# Nanobody variants against a Paraburkholderia GTP-binding protein

The target is a GTP-binding protein from Paraburkholderia, possibly a single domain of it: MRASSKLLMGGATASRVAHPDIDSFCLTYSQALPMQAFETALTVLLGYHGERIPRVKGIGNFIGESRPVVFHGVQQLLHEPLRLEAWPDDDHTTRLVFIVQGLARSVIEETITHFLREAGVEATASC

The starting nanobody, numbered sequentially along its chain: DVQLQASGGGSVQAGGSLRLSCVASQNILKFEFMGWYRQVPGSQRERVALIFRNGETYAGSVEGRFTISRDNAKNSIYLQMNNLKPEDSAVYYCRAFTDTSYWGQGTQVTVSS

Co-folded model of the target and the binder:
């Protein structure tokens, strides 16, 4: 018997993607986020769904950090975050681009929301 | 109602090794992942290593020096820490996850130069 988290497996709320084609989408968050929770969510997504998320990259606005932080994930590996010296513009929102194969956006959104909520932050993504 | 007991911390000189253990009160096969986090006073916990059913991942700062492992029969995970550096000094916490997280109480690691 295999025990599986409904959250990570895409439970009843996720739609099955009809084709294993490459898709992309963005997620944005307007508020500063807890970095540990956010990094954990990305690490878990890449570790659990890695072959279905060949790439993620983005820039984050985190609680307690005045500099933007760049994230880059390739094939199950989340690279060390890189702090930039300054924001590239006046838009300080967290912005992520995912490239996926056969994985619903809702699985990614719900996973991130879960870890943020566990850290005490209610934040929903927009695009 | 999961309890995690972390142990194996201590003091060691730079370049030394320690092995942390975390014993769960339940069968660890039910968890989607387990892992180790660490925290220095005044900072948030940071991820050190996670172990999934079919693989492991590490923070870049410890890759090549630390190894996470699992013994299902003992309901335990371990963290072998080699070539320790002063910046590895922290309280190390064990974590287990299903639809929610469970945390151990932590074990102190102190690395002196």

All structures and binding changes described here are computational predictions, not experimental observations.

## CDR2 and its surroundings

The first variant combined F to M at position 52, in CDR2, with D to P at position 99, in CDR3. F52 had rested against the target's V44 and G47, while D99 had hydrogen-bonded to the target's S5 and, through the backbone, to H114. The variant ranked worse than the starting design and could not be placed reliably on the target. Losing a flat ring and constraining CDR3 with proline were both plausible costs, but their effects could not be separated.

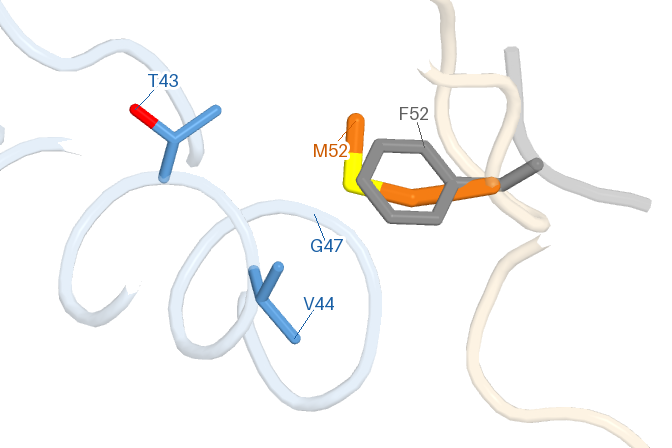
F to M at position 52 near target T43, V44 and G47, with the old side chain gray, the new one orange and target residues blue. Each close-up shows one of several predicted models, with close polar atoms joined by dashes; the text goes by what most predictions agree on, which may be fewer bonds.

The next mutation was E to A at position 56, a CDR2 residue with no consistent target contact. It ranked better, and this variant became the parent. A56 made no lasting contact either. Elsewhere, the binder's Y37 lost its hydrogen bond to target T40, and its R47 and L50 lost their respective hydrogen bond and packing with target T43. These contacts did not explain the gain.

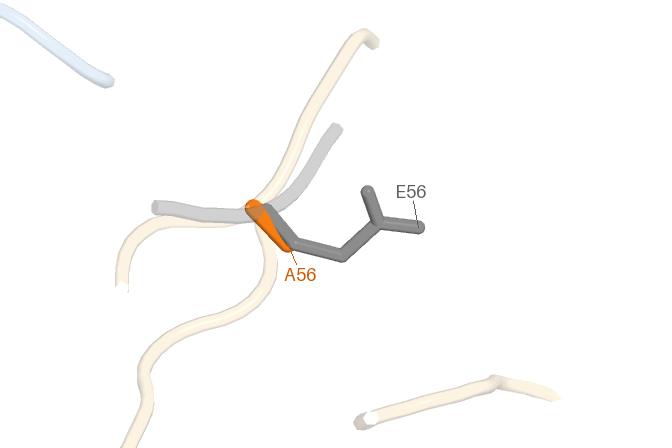
E to A at position 56, with no target residue near enough to be drawn.

R to P at position 53 altered another CDR2 residue that had no regular partner on the target. This variant ranked worse, and its binding position was uncertain. Proline restricts the backbone and removes an amide hydrogen, so it may have distorted the loop immediately beside F52.

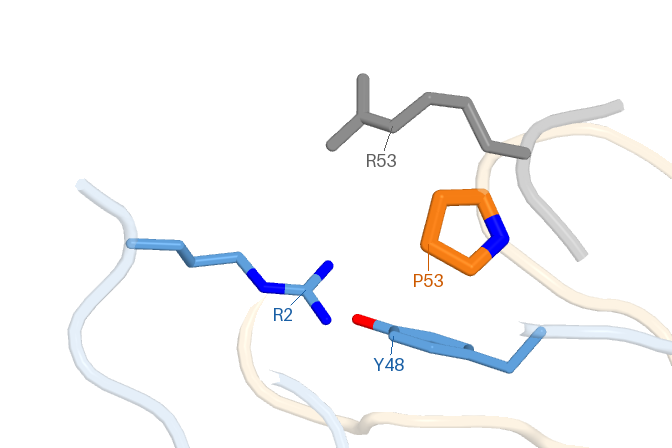
R to P at position 53, shown with target R2 and Y48.

Further along CDR2 came T to S at position 57, where threonine had brushed the target's T43 and Q76. The variant ranked better and replaced the parent. S57 grazed only T43, and the hydrogen bond from binder D99 to target S5 reappeared. Serine keeps the hydroxyl but drops a methyl group, which may have let this edge of the binder settle more easily.

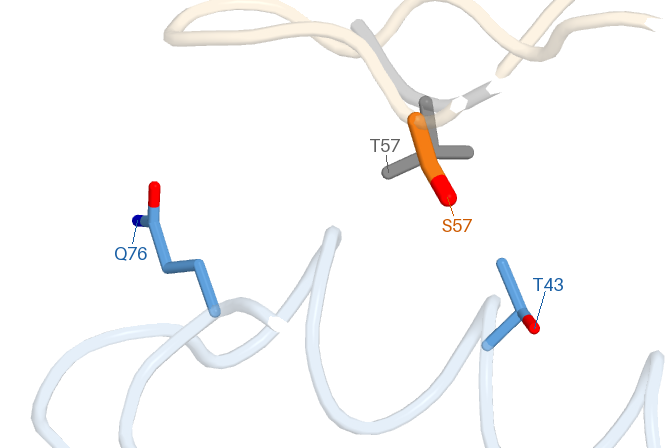
T to S at position 57 beside target T43 and Q76.

## CDR3 and the target's H114 to E118 stretch

R to V at position 95 changed the CDR3 residue that formed a salt bridge with target E118. It ranked far worse, and the model found no dependable arrangement for the complex. Valine has neither the charge nor the reach of arginine, so the loss of the pairing with E118 was the likely cause.

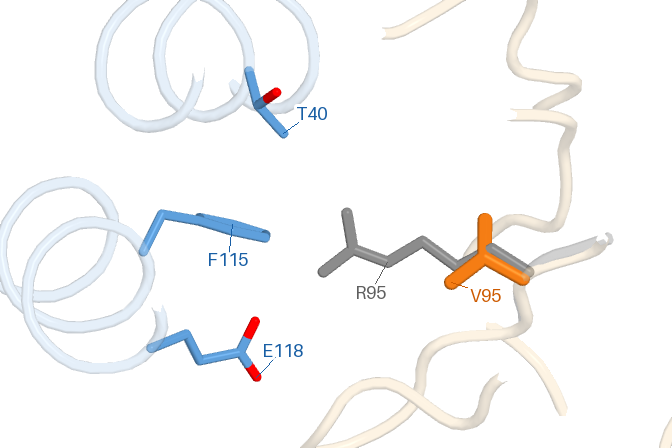
R to V at position 95, with target T40, F115 and E118.

One variant paired E to Q at position 32, in CDR1, with S to Y at position 101, in CDR3. E32 had lain against target S5, L8 and Y48, and S101 had hydrogen-bonded to target E118. Together the mutations ranked worse than the parent. Q32 kept only Y48, Y101 leaned on H114 and E118 without the hydrogen bond, and binder D99 lost its hold on target S5. The added aromatic contact apparently did not make up for the losses, though neither mutation could be blamed alone.

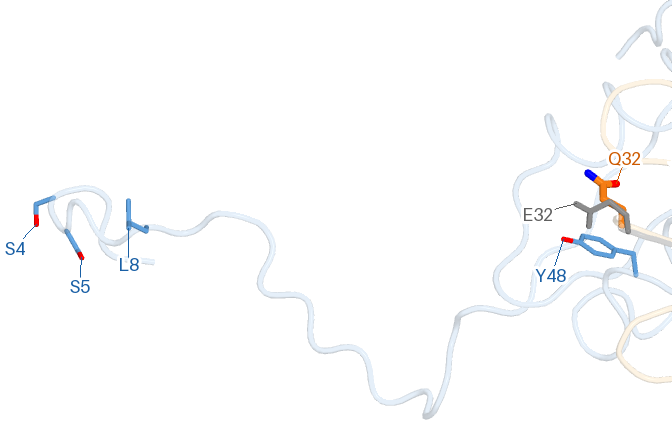
E to Q at position 32, near target S4, S5, L8 and Y48.

The salt bridge to target E118 was also the site of R to I at position 95. The result ranked worse. I95 made no sustained target contact, while the binder's E32 lost its packing with target S5 and D99 its hydrogen bond to that residue. Together with the valine variant, this suggested that a branched hydrophobic side chain could not stand in for a long, positively charged one.

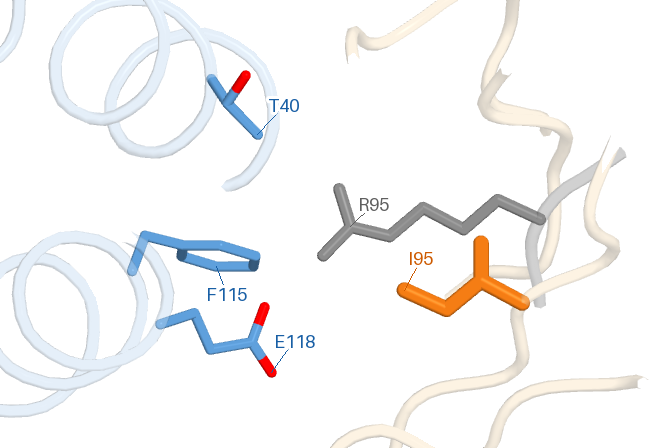
R to I at position 95, with target T40, F115 and E118.

F to Y at position 97 added a hydroxyl to a CDR3 ring that had nestled among target L7, L8, H114 and F115. This variant ranked worse, and the binder shifted on the target. Y97 hydrogen-bonded to H114 and stayed against H114 and F115, but left L7 and L8. In the framework, Y37 gained contacts with target Q36 and T40, and R47 a hydrogen bond to target T43. The hydroxyl may have suited the leucine-lined site poorly, and the extra hydrogen bonds brought no net benefit.

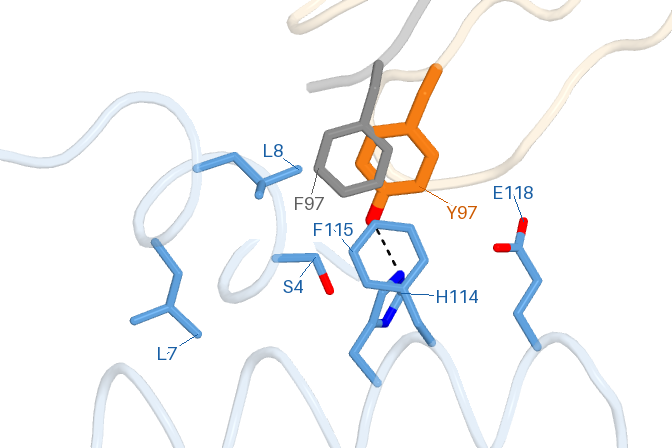
F to Y at position 97 among target S4, L7, L8, H114, F115 and E118.

## The rings over target V44

In CDR1, F to M at position 33 replaced a ring that had sat against target V44 and F115. The variant ranked far worse and had no well-defined binding mode. Methionine is also hydrophobic, so the result suggested that the shape mattered: a broad, rigid ring could bridge these two target residues in a way that a flexible chain might not.

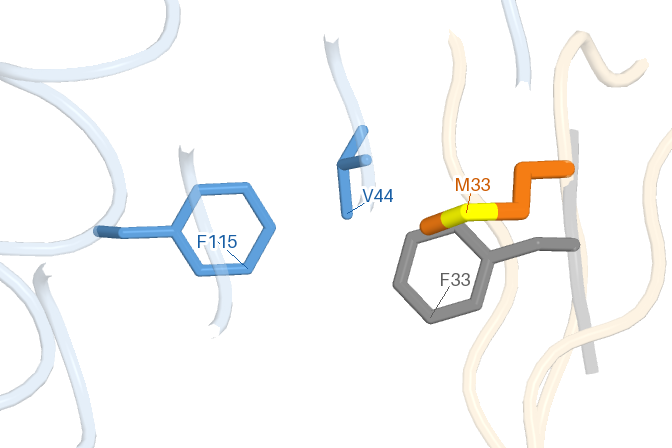
F to M at position 33 beside target V44 and F115.

F to H at position 52 changed the CDR2 ring, which in this parent covered target V44, G47 and Y48. It too ranked far worse, leaving the binder's placement unresolved. Glycine has no side chain, so G47 offers a flat spot on the target helix for a ring to lie on. Histidine, smaller and more polar than phenylalanine, was probably a poor match for this largely nonpolar surface.

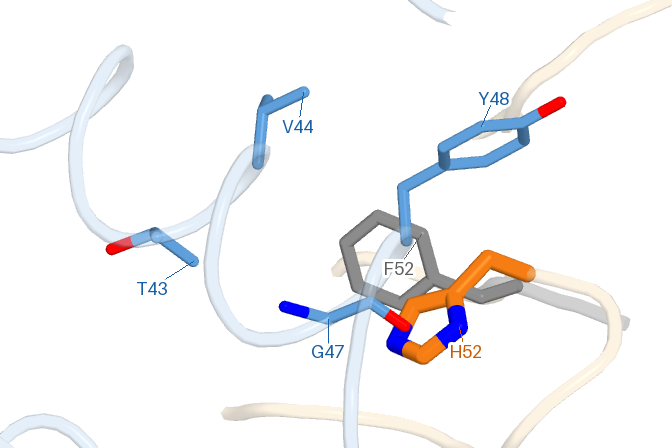
F to H at position 52, overlaid on the parent's pose, with target T43, V44, G47 and Y48.

## The polar residues of CDR3

D to E at position 99 lengthened a side chain that had touched and hydrogen-bonded to target S5. The outcome was a variant that ranked far worse, with no trustworthy docked structure. Since the charge was unchanged, the extra length may have been hard to accommodate so close to the target's N-terminal helix.

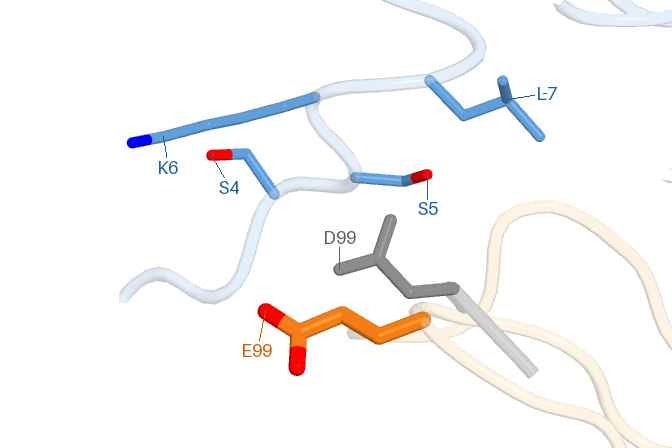
D to E at position 99, overlaid on the parent's pose, with target S4, S5, K6 and L7.

With S to N at position 101, an amide replaced the hydroxyl that had hydrogen-bonded to target E118. This ranked far worse, and the model could not settle on a complex. Asparagine can donate hydrogen bonds, but from a different distance and angle. The site probably favored serine's compact geometry, which would also fit the loss of that bond in the earlier tyrosine variant.

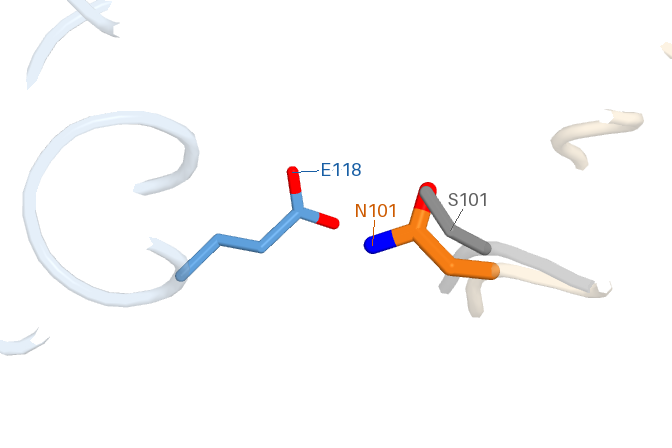
S to N at position 101, overlaid on the parent's pose, with target E118.

## Facing the target's N-terminal helix

E to T at position 32 was combined with D to G at position 99. In the parent, E32 had contacted target S5, L8 and Y48, and D99 had rested on S5 and hydrogen-bonded to it. The pair ranked better, and both mutations were carried forward. T32 retained L8 and Y48, while G99 only skimmed target L7 and H114. The hydrogen bond to S5 was therefore dispensable in this setting. Removing negative charge beside a hydrophobic patch, or giving CDR3 more room, might explain the gain, but neither mutation was tested alone.

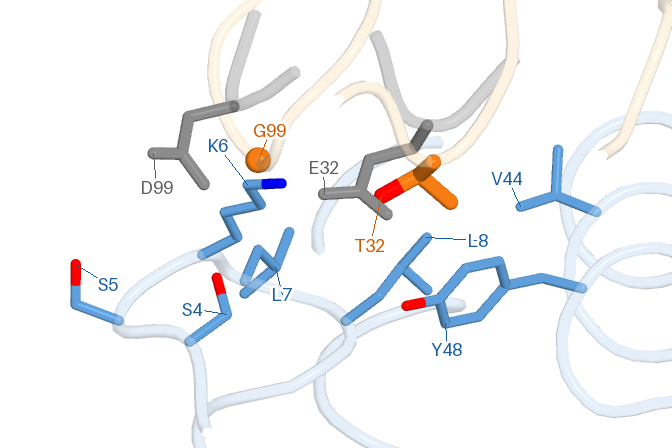
E to T at position 32 and D to G at position 99, with target S4, S5, K6, L7, L8, V44 and Y48.

T to M at position 32 followed, at a site where threonine touched target L8 and Y48. It ranked better, giving a new parent. M32 kept those partners and also reached target M9 and V44. Its long, flexible, nonpolar side chain probably filled the space between the target's N-terminal helix and the helix carrying V44 and Y48.

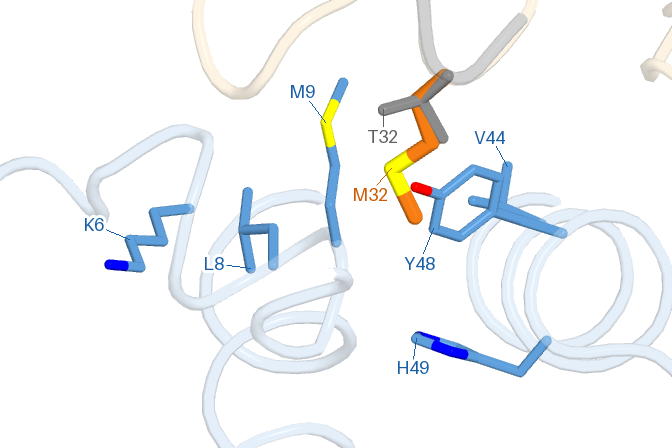
T to M at position 32 among target K6, L8, M9, V44, Y48 and H49.

Another variant joined F to Y at position 52 with G to R at position 99. F52 had spanned target T43, V44, G47 and Y48, and G99 had made glancing contact with target A3, S5, L8 and H114. The combination ranked far worse, and the binder moved. Y52 now lay on T40, T43 and V44, and R99 formed a salt bridge with target E110. Binder M32 left target L8 and M9 for T111, R95 gained a hydrogen bond to target H114, and R47 lost one to target T40. Either mutation could have driven the shift, and the new polar contacts seemingly did not compensate for the disrupted hydrophobic fit.

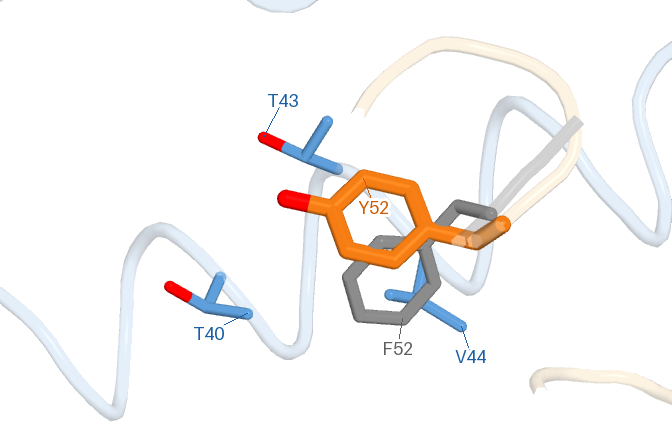
F to Y at position 52, with the parent overlaid on the new pose, beside target T40, T43 and V44.

M to I at position 32 came with T to G at position 98, in CDR3. M32 had been settled among target L8, M9, V44 and Y48, while T98 had lightly touched target S5 and M9. This variant ranked far worse than the parent. I32 only grazed V44, G98 had no stable contact, and binder F52 lost target Y48. Isoleucine probably lacked methionine's reach, although a second consecutive glycine may also have loosened CDR3.

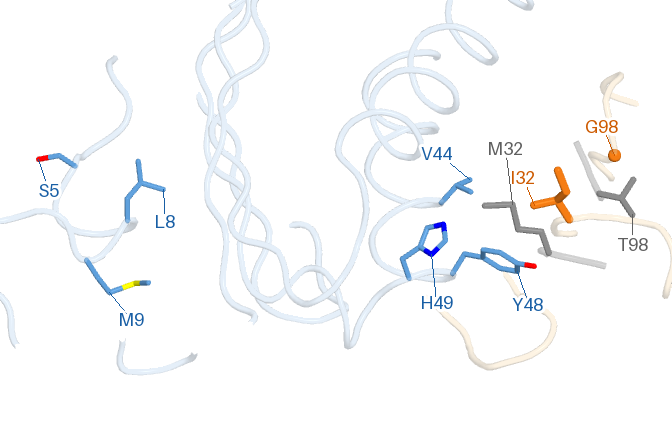
M to I at position 32 and T to G at position 98, with target S5, L8, M9, V44, Y48 and H49.

## Around target T43 and V44

S to T at position 57 restored the starting residue where serine had made only light contact with target T43. The reversion ranked worse. T57 pressed more closely on T43, while binder F52 lost its contact with that residue. The methyl group may have competed with the ring for this surface, consistent with the earlier preference for serine.

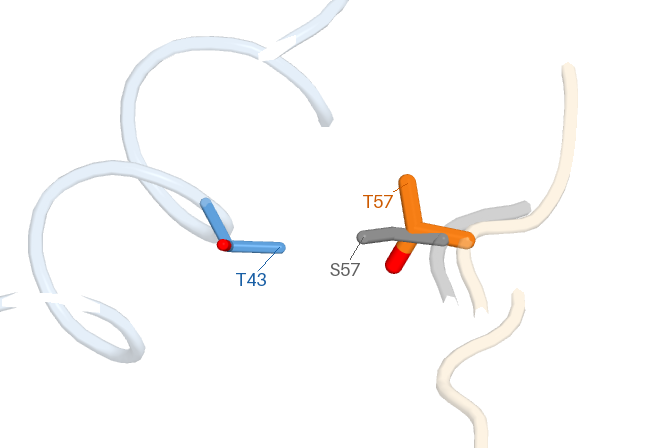
S to T at position 57 beside target T43.

F to Y at position 33 put a hydroxyl on the ring that contacted target V44 and F115. The variant ranked about the same, and the parent was retained. The binder adopted a different pose, in which Y33 lay against target H114 and F115 and hydrogen-bonded to H114. Keeping a ring may explain why tyrosine was tolerated where methionine was not, though the altered pose made this an imperfect comparison.

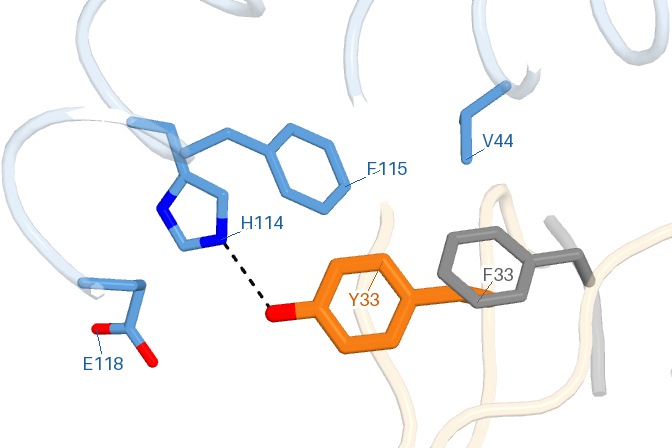
F to Y at position 33, with target V44, H114, F115 and E118.

## The complex as a whole

The best design overall was the variant that introduced M32: DVQLQASGGGSVQAGGSLRLSCVASQNILKFMFMGWYRQVPGSQRERVALIFRNGASYAGSVEGRFTISRDNAKNSIYLQMNNLKPEDSAVYYCRAFTGTSYWGQGTQVTVSS

It carried E to M at position 32, E to A at position 56, T to S at position 57 and D to G at position 99. It ranked far better than the starting design, and its interface was predicted with confidence.

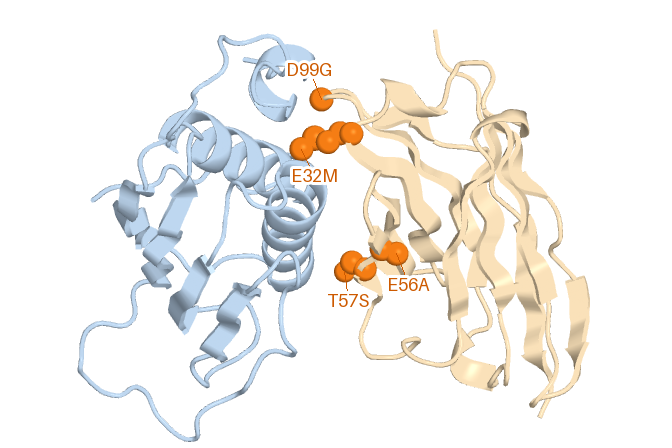
The final complex, with the target pale blue, the binder pale orange and side chains that differ from the start shown as orange spheres.

## What the predictions favor on this target

The predictions favored a hydrophobic core on the target's helices. At binder position 32, long, flexible methionine best covered target L8, M9, V44 and Y48. Position 33 called for an aromatic ring against target F115, with phenylalanine also reaching V44. Phenylalanine was preferred at position 52, over target T43, V44, G47 and Y48, and at position 97, against target H114 and F115.

The main polar anchor was target E118, which favored arginine at binder position 95 and serine at position 101. Framework R47 also touched and hydrogen-bonded to target T40, although it was never mutated. Around the edge, small residues were favored: alanine at 56, serine at 57 and, with less direct evidence, glycine at 99.

The predictions argued against replacing the core rings with flexible or more polar side chains, with tyrosine at 33 the neutral exception. They also disfavored branched hydrophobic residues at 95, larger residues at 101, lengthening the side chain at 99 and proline at 53. New hydrogen bonds or salt bridges did not improve predicted binding when they came at the expense of the hydrophobic fit.